# Shaping a nanobody against a RelE/ParE family toxin

Our starting design was a 121-residue nanobody that sat with all three CDR loops against the strands and neighbouring loops of its target, a bacterial RelE/ParE family toxin from a type II toxin-antitoxin system. Every structure and outcome here was computed rather than measured.

The target: MYQVNFTSNAESDLSRLDPPVAQQVLRKLKWLAENIDAIKPEPLTGQWQGVFKLRVGDYRVLYTYDRTQNKIVVHFVRHRREVYKSK

The starting nanobody: EVQLVESGGRLVRTGGSLRLSCAASGDTSNIIAMGWFRQAPGKEREVVAEVAGFGDRTWHADFVKGRFTISRDNAKNTVYLQMNSLKPEDTAVYYCAAIDFTSDDNDYDHWGQGTQVTVSS

Here is the predicted structure of the unmutated complex.
Amino acid sequence: MYQVNFTSNAESDLSRLDPPVAQQVLRKLKWLAENIDAIKPEPLTGQWQGVFKLRVGDYRVLYTYDRTQNKIVVHFVRHRREVYKSK
Amino acid sequence: EVQLVESGGRLVRTGGSLRLSCAASGDTSNIIAMGWFRQAPGKEREVVAEVAGFGDRTWHADFVKGRFTISRDNAKNTVYLQMNSLKPEDTAVYYCAAIDFTSDDNDYDHWGQGTQVTVSS
Repeated sequence: MYQVNFTSNAESDLSRLDPPVAQQVLRKLKWLAENIDAIKPEPLTGQWQGVFKLRVGDYRVLYTYDRTQNKIVVHFVRHRREVYKSK
Repeated sequence: EVQLVESGGRLVRTGGSLRLSCAASGDTSNIIAMGWFRQAPGKEREVVAEVAGFGDRTWHADFVKGRFTISRDNAKNTVYLQMNSLKPEDTAVYYCAAIDFTSDDNDYDHWGQGTQVTVSS
């Protein structure tokens, strides 16, 4: 079972969310801590492959983790970027 | 939207030095990494150096180690590439790029227009 730690930025991000959204994020992080060894985390490209993204509804959680210490560190929680489709 | 504007590219002699700048503007709050890439005529674009938007982590490609240094100034939202000991093989258009972690991709998704660096013998 991994422990979930939050950076100052992540704590600030959570405090700005509507309470139901913050609860959804925290529930998904609990799920992540219970299941991270059994799933394929979604990494960023290139030199950032040790940095991962968790999708929670319309929100994205940026995190790192350490299997030797069983720790997950949450860095940011932000709303997804809207992408305009060109024709 | 995020805009990236490169500057500083010019003609320099072999052995010379040059500093490139990349100014980021707009909503940069979700930019977690920036990098310099280059593309010479007839070649594929290649990564030169990368810097984290959080922490002090940097990375440089082997072909530029000891010669190029990436750095950032968070107060100015600007990333630099200091290029020393320039060679004709360094001639290329240099691009600044950024990763927005809230996009649908997990890749660099913001790019500048590029700045030309030409190294003469």

We number each chain sequentially, without an antibody scheme. The nanobody's Ile32, Phe54 and Phe101 gathered around the target's Leu62, while its Ala33, Ala52 and Ile99 lay against the target's Trp48. CDR3 also ran along a basic stretch of the toxin that included Lys53, Arg55, Arg78, Arg80 and Arg81.

In each round, a script mutated the best nanobody so far, which we call the working design. Mutated residues always belong to the nanobody, and the residues they touch to the target.

## Round 1: D104E and N106D

Asp104 made a backbone hydrogen bond to Arg55, while Asn106 hydrogen-bonded to Glu42, Pro43, Thr45 and Lys53. The predicted verdict on this pair was reduced binding. The variant could not be placed reliably, so we can only suspect that an acid near the target's Glu42, or a longer side chain at 104, fitted poorly.

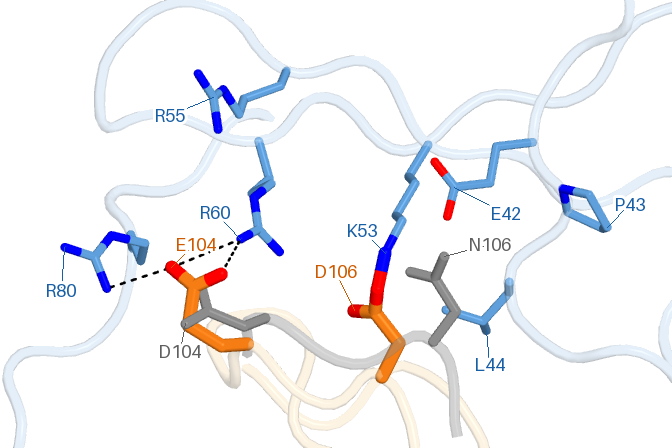
D104E and N106D, with old side chains gray, new ones orange and target residues, including Glu42, Lys53 and Arg55, blue. Each close-up shows one of several predicted models, with close polar atoms joined by dashes; some don't hold up in repeat predictions, and the text doesn't count them.

## Round 2: A52L and I99V

Ala52 and Ile99 both rested against Trp48. When binding was modelled, the result was a gain, and this variant became the working design. Leu52 kept the tryptophan contact, while Val99 lay on Thr45 instead. The nanobody's Phe54 shifted from the target's Val51 to Thr64, and hydrogen bonds were gained and lost elsewhere. Leucine may have covered the indole ring more fully, though either mutation could deserve the credit.

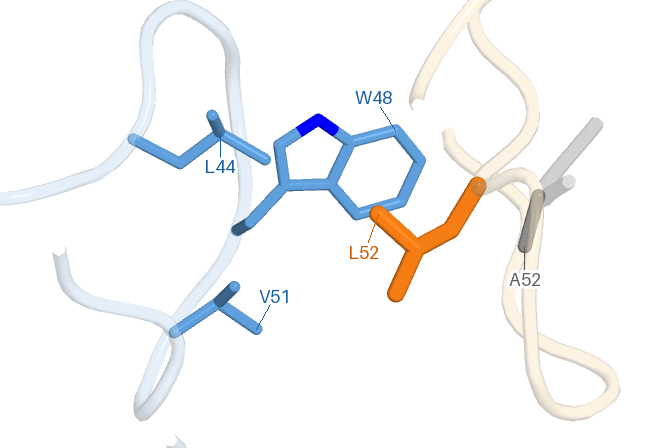
A52L beside the target's Leu44, Trp48 and Val51.

## Round 3: A33L and D104T

Ala33 touched Trp48, and Asp104 now formed salt bridges with Arg55, Arg60 and Arg80. In this variant, the predicted bond with the target was far weaker than in the working design. No trustworthy arrangement emerged. Removing a charge from an arginine cluster was one plausible cause, and crowding the tryptophan another.

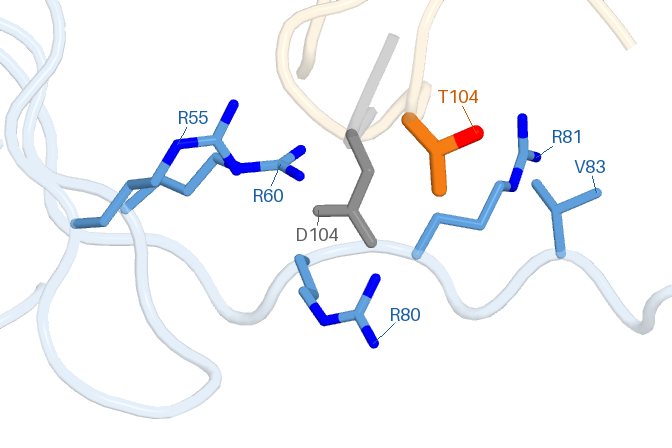
D104T with the target's Arg55, Arg60 and Arg80.

## Round 4: T102E and N106T

Thr102 lay against Arg78, His79 and Arg80 and paired its backbone with that of Arg81; Asn106 by now only grazed the target. The computed verdict was sharply reduced binding. There was no dependable structure to inspect, but glutamate may have been too long for threonine's place, however inviting the surrounding charge.

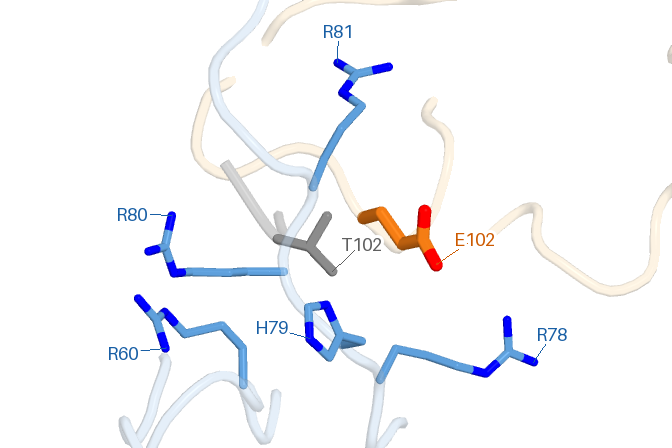
T102E among the target's Arg78, His79, Arg80 and Arg81.

## Round 5: N30L and V51L

Asn30 leaned on Arg78 and hydrogen-bonded to it, while the nanobody's Val51 brushed Trp48. For binding, the prediction was a large loss relative to the working design. The variant's position remained uncertain. Leucine's side chain cannot hydrogen-bond, which may have mattered at 30, although the mutation at 51 could also have disturbed CDR2.

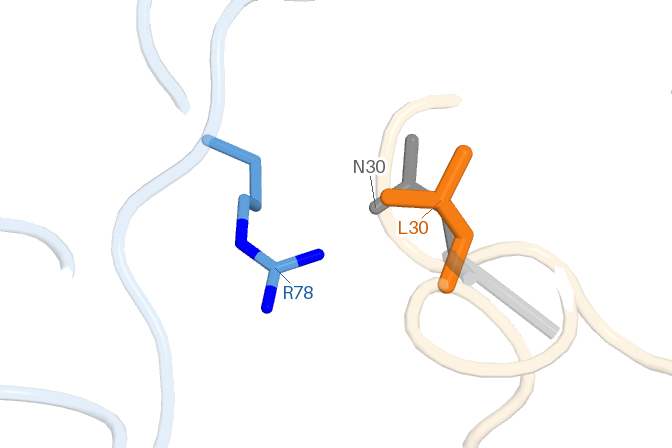
N30L next to the target's Arg78.

## Round 6: R57D and V99I

Arg57 lay against Trp48 and hydrogen-bonded to the Gln49 backbone, and Val99 touched Thr45. Here the modelled hold on the target was weaker than the working design's. Asp57 still met Trp48 but lacked the hydrogen bond, and Ile99 scarcely reached Thr45. Aspartate cannot replace arginine as a hydrogen-bond donor, which perhaps contributed.

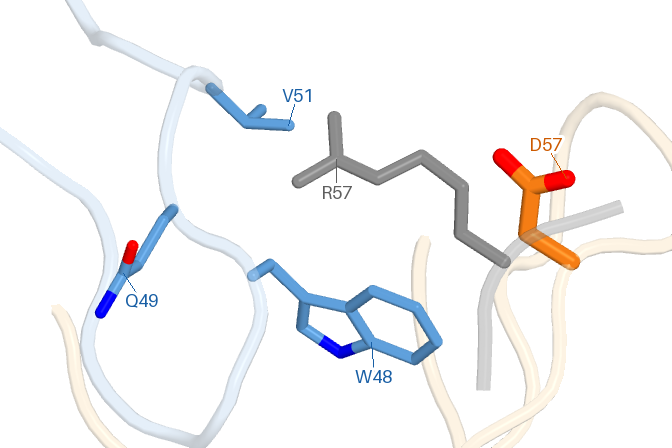
R57D near the target's Trp48, Gln49 and Val51.

## Round 7: V51I and N106D

The nanobody's Val51 had only glancing contact with Trp48, as did Asn106 with Glu42, Thr45 and Lys53. The verdict was greatly reduced predicted binding. No convincing complex formed, and such faint contacts did not explain so large a drop.

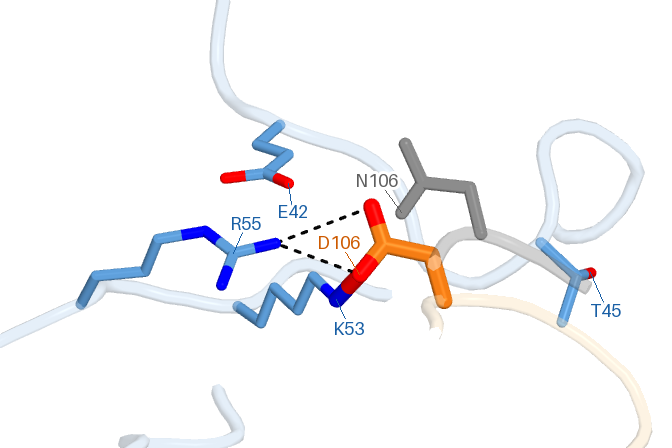
N106D with the target's Glu42, Thr45, Lys53 and Arg55.

## Round 8: L52R and D105S

Leu52 rested on Trp48, and Asp105 just reached Lys53. Binding was computed for the variant, and the result was a loss against the working design. Arg52 and Ser105 kept those same contacts, but the nanobody's Arg57 and Asp107 lost their hydrogen bonds to Gln49 and Thr45. A long, charged side chain may have unsettled this nonpolar patch.

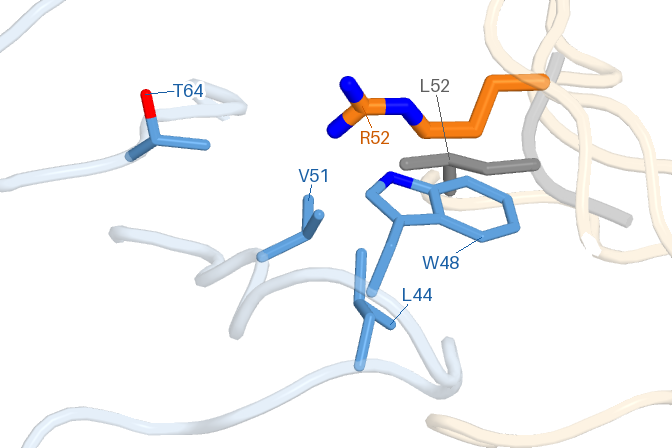
L52R among the target's Leu44, Trp48, Val51 and Thr64.

## Round 9: F54I and D107E

Phe54 contacted Leu62, Thr64 and His75, while Asp107 made a backbone hydrogen bond to Thr45. This variant's bond with the target was predicted to be about as strong as before, so the working design stayed. Ile54 settled against His75 and Phe76, and Glu107 only skimmed Thr45. The patch apparently accepted another hydrophobic shape, unless opposing effects cancelled.

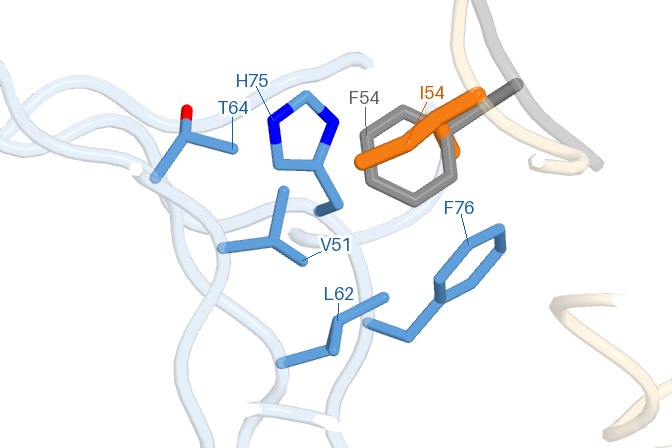
F54I against the target's Leu62, Thr64, His75 and Phe76.

## Round 10: D104S and Y108W

Asp104 bridged to Arg55, Arg60 and Arg80, and Tyr108 lay on Thr45. The modelled verdict was much poorer binding. With no reliable placement, the cause was a matter of inference: serine could not supply the lost charge, and tryptophan may have been too bulky.

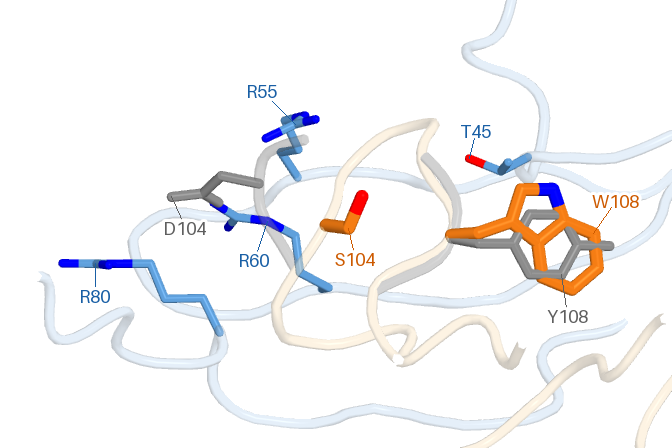
D104S and Y108W laid onto the working design's pose, with the target's Thr45, Arg55, Arg60 and Arg80.

## Round 11: S29D and S103D

Both serines hydrogen-bonded through their backbones, Ser29 to Arg78 and Ser103 to Lys53. On predicted binding, the result was rough parity with the working design, and neither mutation was kept. The backbone bonds survived, and Asp103 added a salt bridge to Arg81. That may have been offset by Asp29, or by the nanobody's Asp107 losing its bond to Thr45.

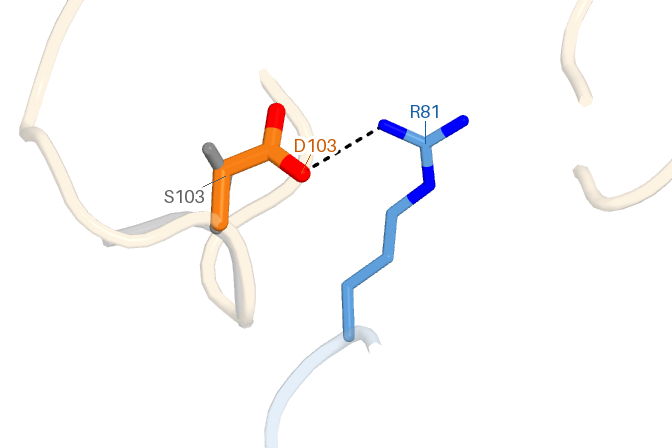
S103D beside the target's Arg81.

## Round 12: N30P and D104T

Asn30 hydrogen-bonded to Arg78, and Asp104 paired with the arginine cluster. In this variant, the expected grip on the target was far weaker than in the working design. Its orientation could not be settled. Losing the acid at 104 was again a likely cost, though proline could also have distorted CDR1.

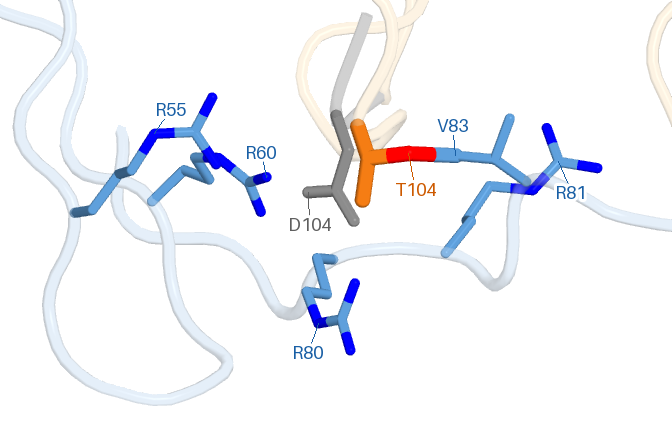
D104T near the target's Arg55, Arg60, Arg80 and Arg81.

## Round 13: I32V and S103D

Ile32 nestled against Leu44, Leu62 and Phe76, and Ser103 made its backbone bond to Lys53. The predicted verdict was improved binding, and both mutations entered the working design. Val32 kept the same partners, while Asp103 retained the backbone bond and bridged to Arg81. Since that bridge had brought no net gain alongside S29D, either the smaller valine helped here or Asp29 had perhaps masked a benefit.

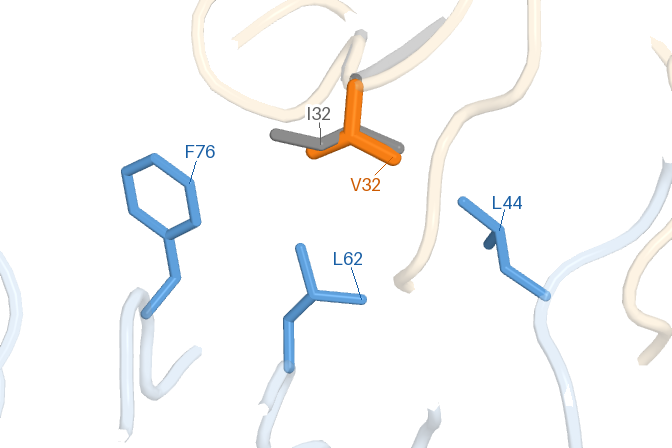
I32V against the target's Leu44, Leu62 and Phe76.

## Round 14: T102D and D103S

Thr102 sat along Arg78, His79 and Arg80, and Asp103 bridged to Arg81, so this pair moved the acid back by one residue. When binding was computed, the result was a heavy loss relative to the working design. No credible pose was found, but the result suggested that a charge's exact position mattered.

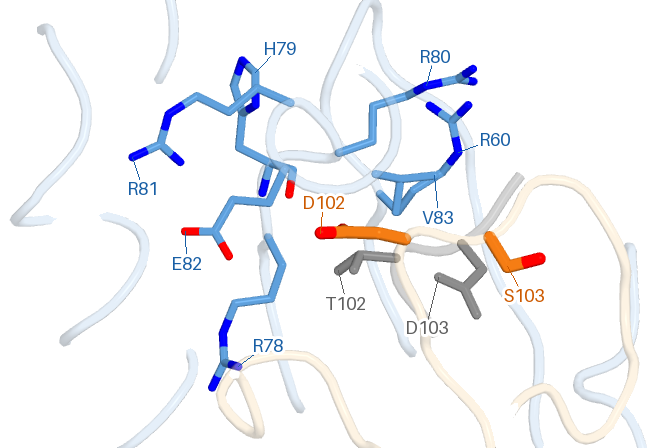
T102D and D103S with the target's Arg60 and Arg78 through Val83.

## Round 15: L52W and D107T

Leu52 lay on Trp48, while Asp107 now made only slight contact with Thr45. The variant's modelled bond with the target was much weaker than the working design's. Its geometry was unresolved. Tryptophan may have overfilled the space that held leucine, though losing the acid at 107 could have contributed.

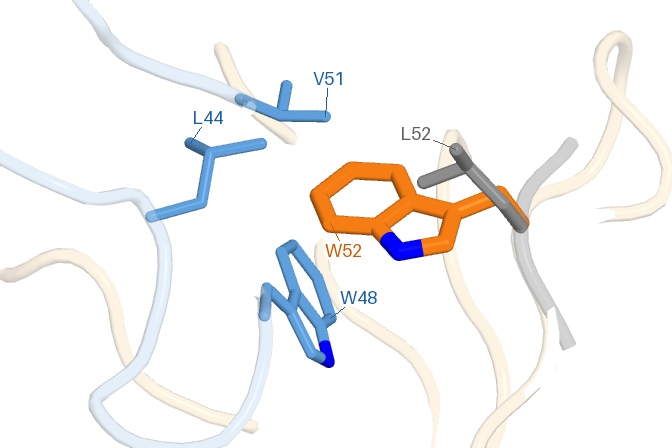
L52W beside the target's Leu44, Trp48 and Val51.

## Round 16: T58P and D103E

Thr58 grazed Trp48, and Asp103 linked to Lys53 and Arg81. The computed verdict was a steep fall in binding. Pro58 had no lasting contact. Glu103 kept the Arg81 salt bridge but lost the backbone bond to Lys53, while the nanobody's Asp104 picked up a bridge to Arg80. The longer acid may have displaced CDR3, or proline may have strained CDR2.

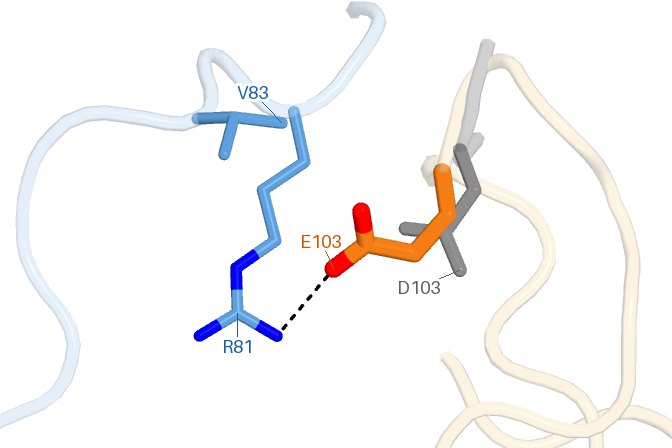
D103E near the target's Arg81 and Val83.

## Round 17: G55E and D107E

Gly55 had no consistent partner, and Asp107 brushed Thr45. For binding, the prediction was a gain over the working design, so both mutations were carried forward. Glu55 rested against His75, while Glu107 still hardly met Thr45. Elsewhere in the nanobody, Asp104 gained a bridge to Arg55, Arg57 left Trp48, and Phe101 lost its backbone bond to Lys53. The histidine contact plausibly helped, but G55E was never tested alone.

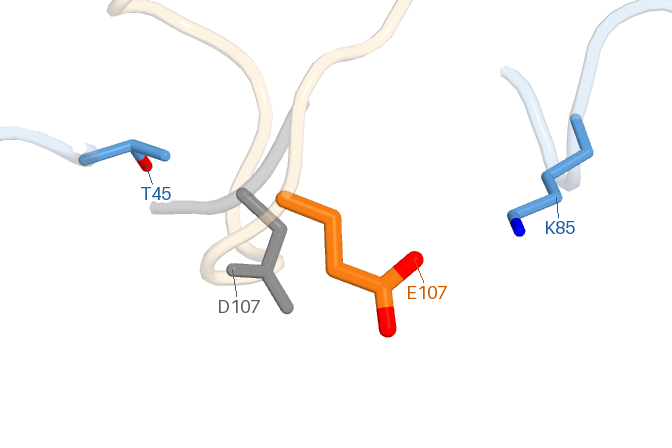
D107E with the target's Thr45 and Lys85.

## Round 18: V51I and T102D

The nanobody's Val51 skimmed Trp48, while Thr102 contacted Arg78, His79 and Arg80 and paired backbones with Arg81. In this variant, the predicted hold was far weaker than in the working design. Ile51 remained marginal. Asp102 touched Arg80 and formed a salt bridge with Arg81, but gave up Arg78, His79 and the backbone pairing. The added charge probably could not repay that lost fit, although Ile51 may have shared the blame.

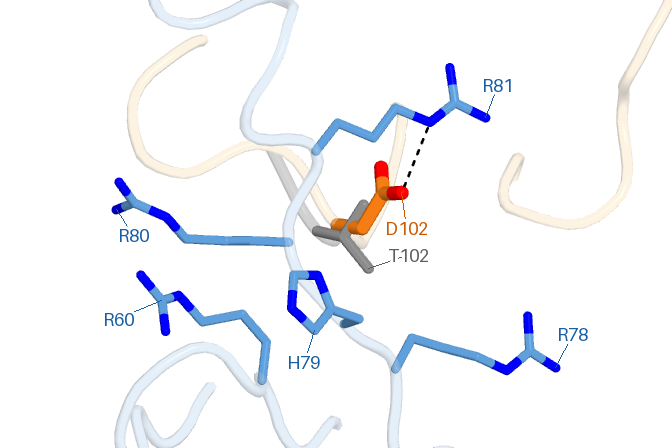
T102D among the target's Arg78, His79, Arg80 and Arg81.

## The design carrying I32V, A52L, G55E, I99V, S103D and D107E

The best design overall came from round 17 and included the mutations kept in rounds 2 and 13. It was predicted to bind far better than the start, with a confidently modelled interface.

Its sequence: EVQLVESGGRLVRTGGSLRLSCAASGDTSNIVAMGWFRQAPGKEREVVAEVLGFEDRTWHADFVKGRFTISRDNAKNTVYLQMNSLKPEDTAVYYCAAVDFTDDDNEYDHWGQGTQVTVSS

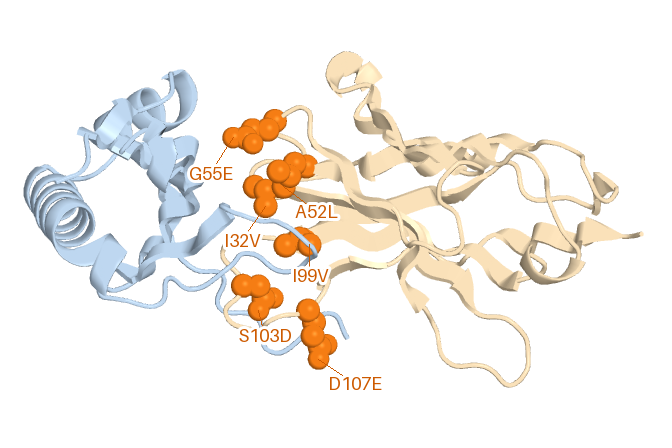
The whole final complex, with the target pale blue, the nanobody pale orange and side chains that differ from the start as orange spheres.

So what did this target want? Mutations came in pairs, which makes these lessons inferences. The predictions favored hydrophobic cover, with the nanobody's Val32, Phe54 and Phe101 over the target's Leu62 and Phe76, its Leu52 and Trp59 on Trp48, and its Val99 and Tyr108 on Thr45. Isoleucine seemed tolerable at 54, and glutamate at 55 extended the interface at the target's His75.

Along the basic stretch, they favored short, precisely placed polar side chains: Asn30 against the target's Arg78, Thr102 pairing backbones with Arg81, and Asp104 bridging Arg55, Arg60 and Arg80. Aspartate also suited position 103, although in the final model the salt bridge to Arg81 came from the nanobody's Asp100.

The predictions disfavored variants with an acid at 102, glutamate at 103, arginine or tryptophan at 52, aspartate at 57, leucine at 33 or proline at 58. The same went for every replacement tried for the nanobody's Asn30, Val51, Asp104 and Asn106, even where contact was faint. On this arginine-rich surface, they favored added negative charge only where the close fit of the loops survived.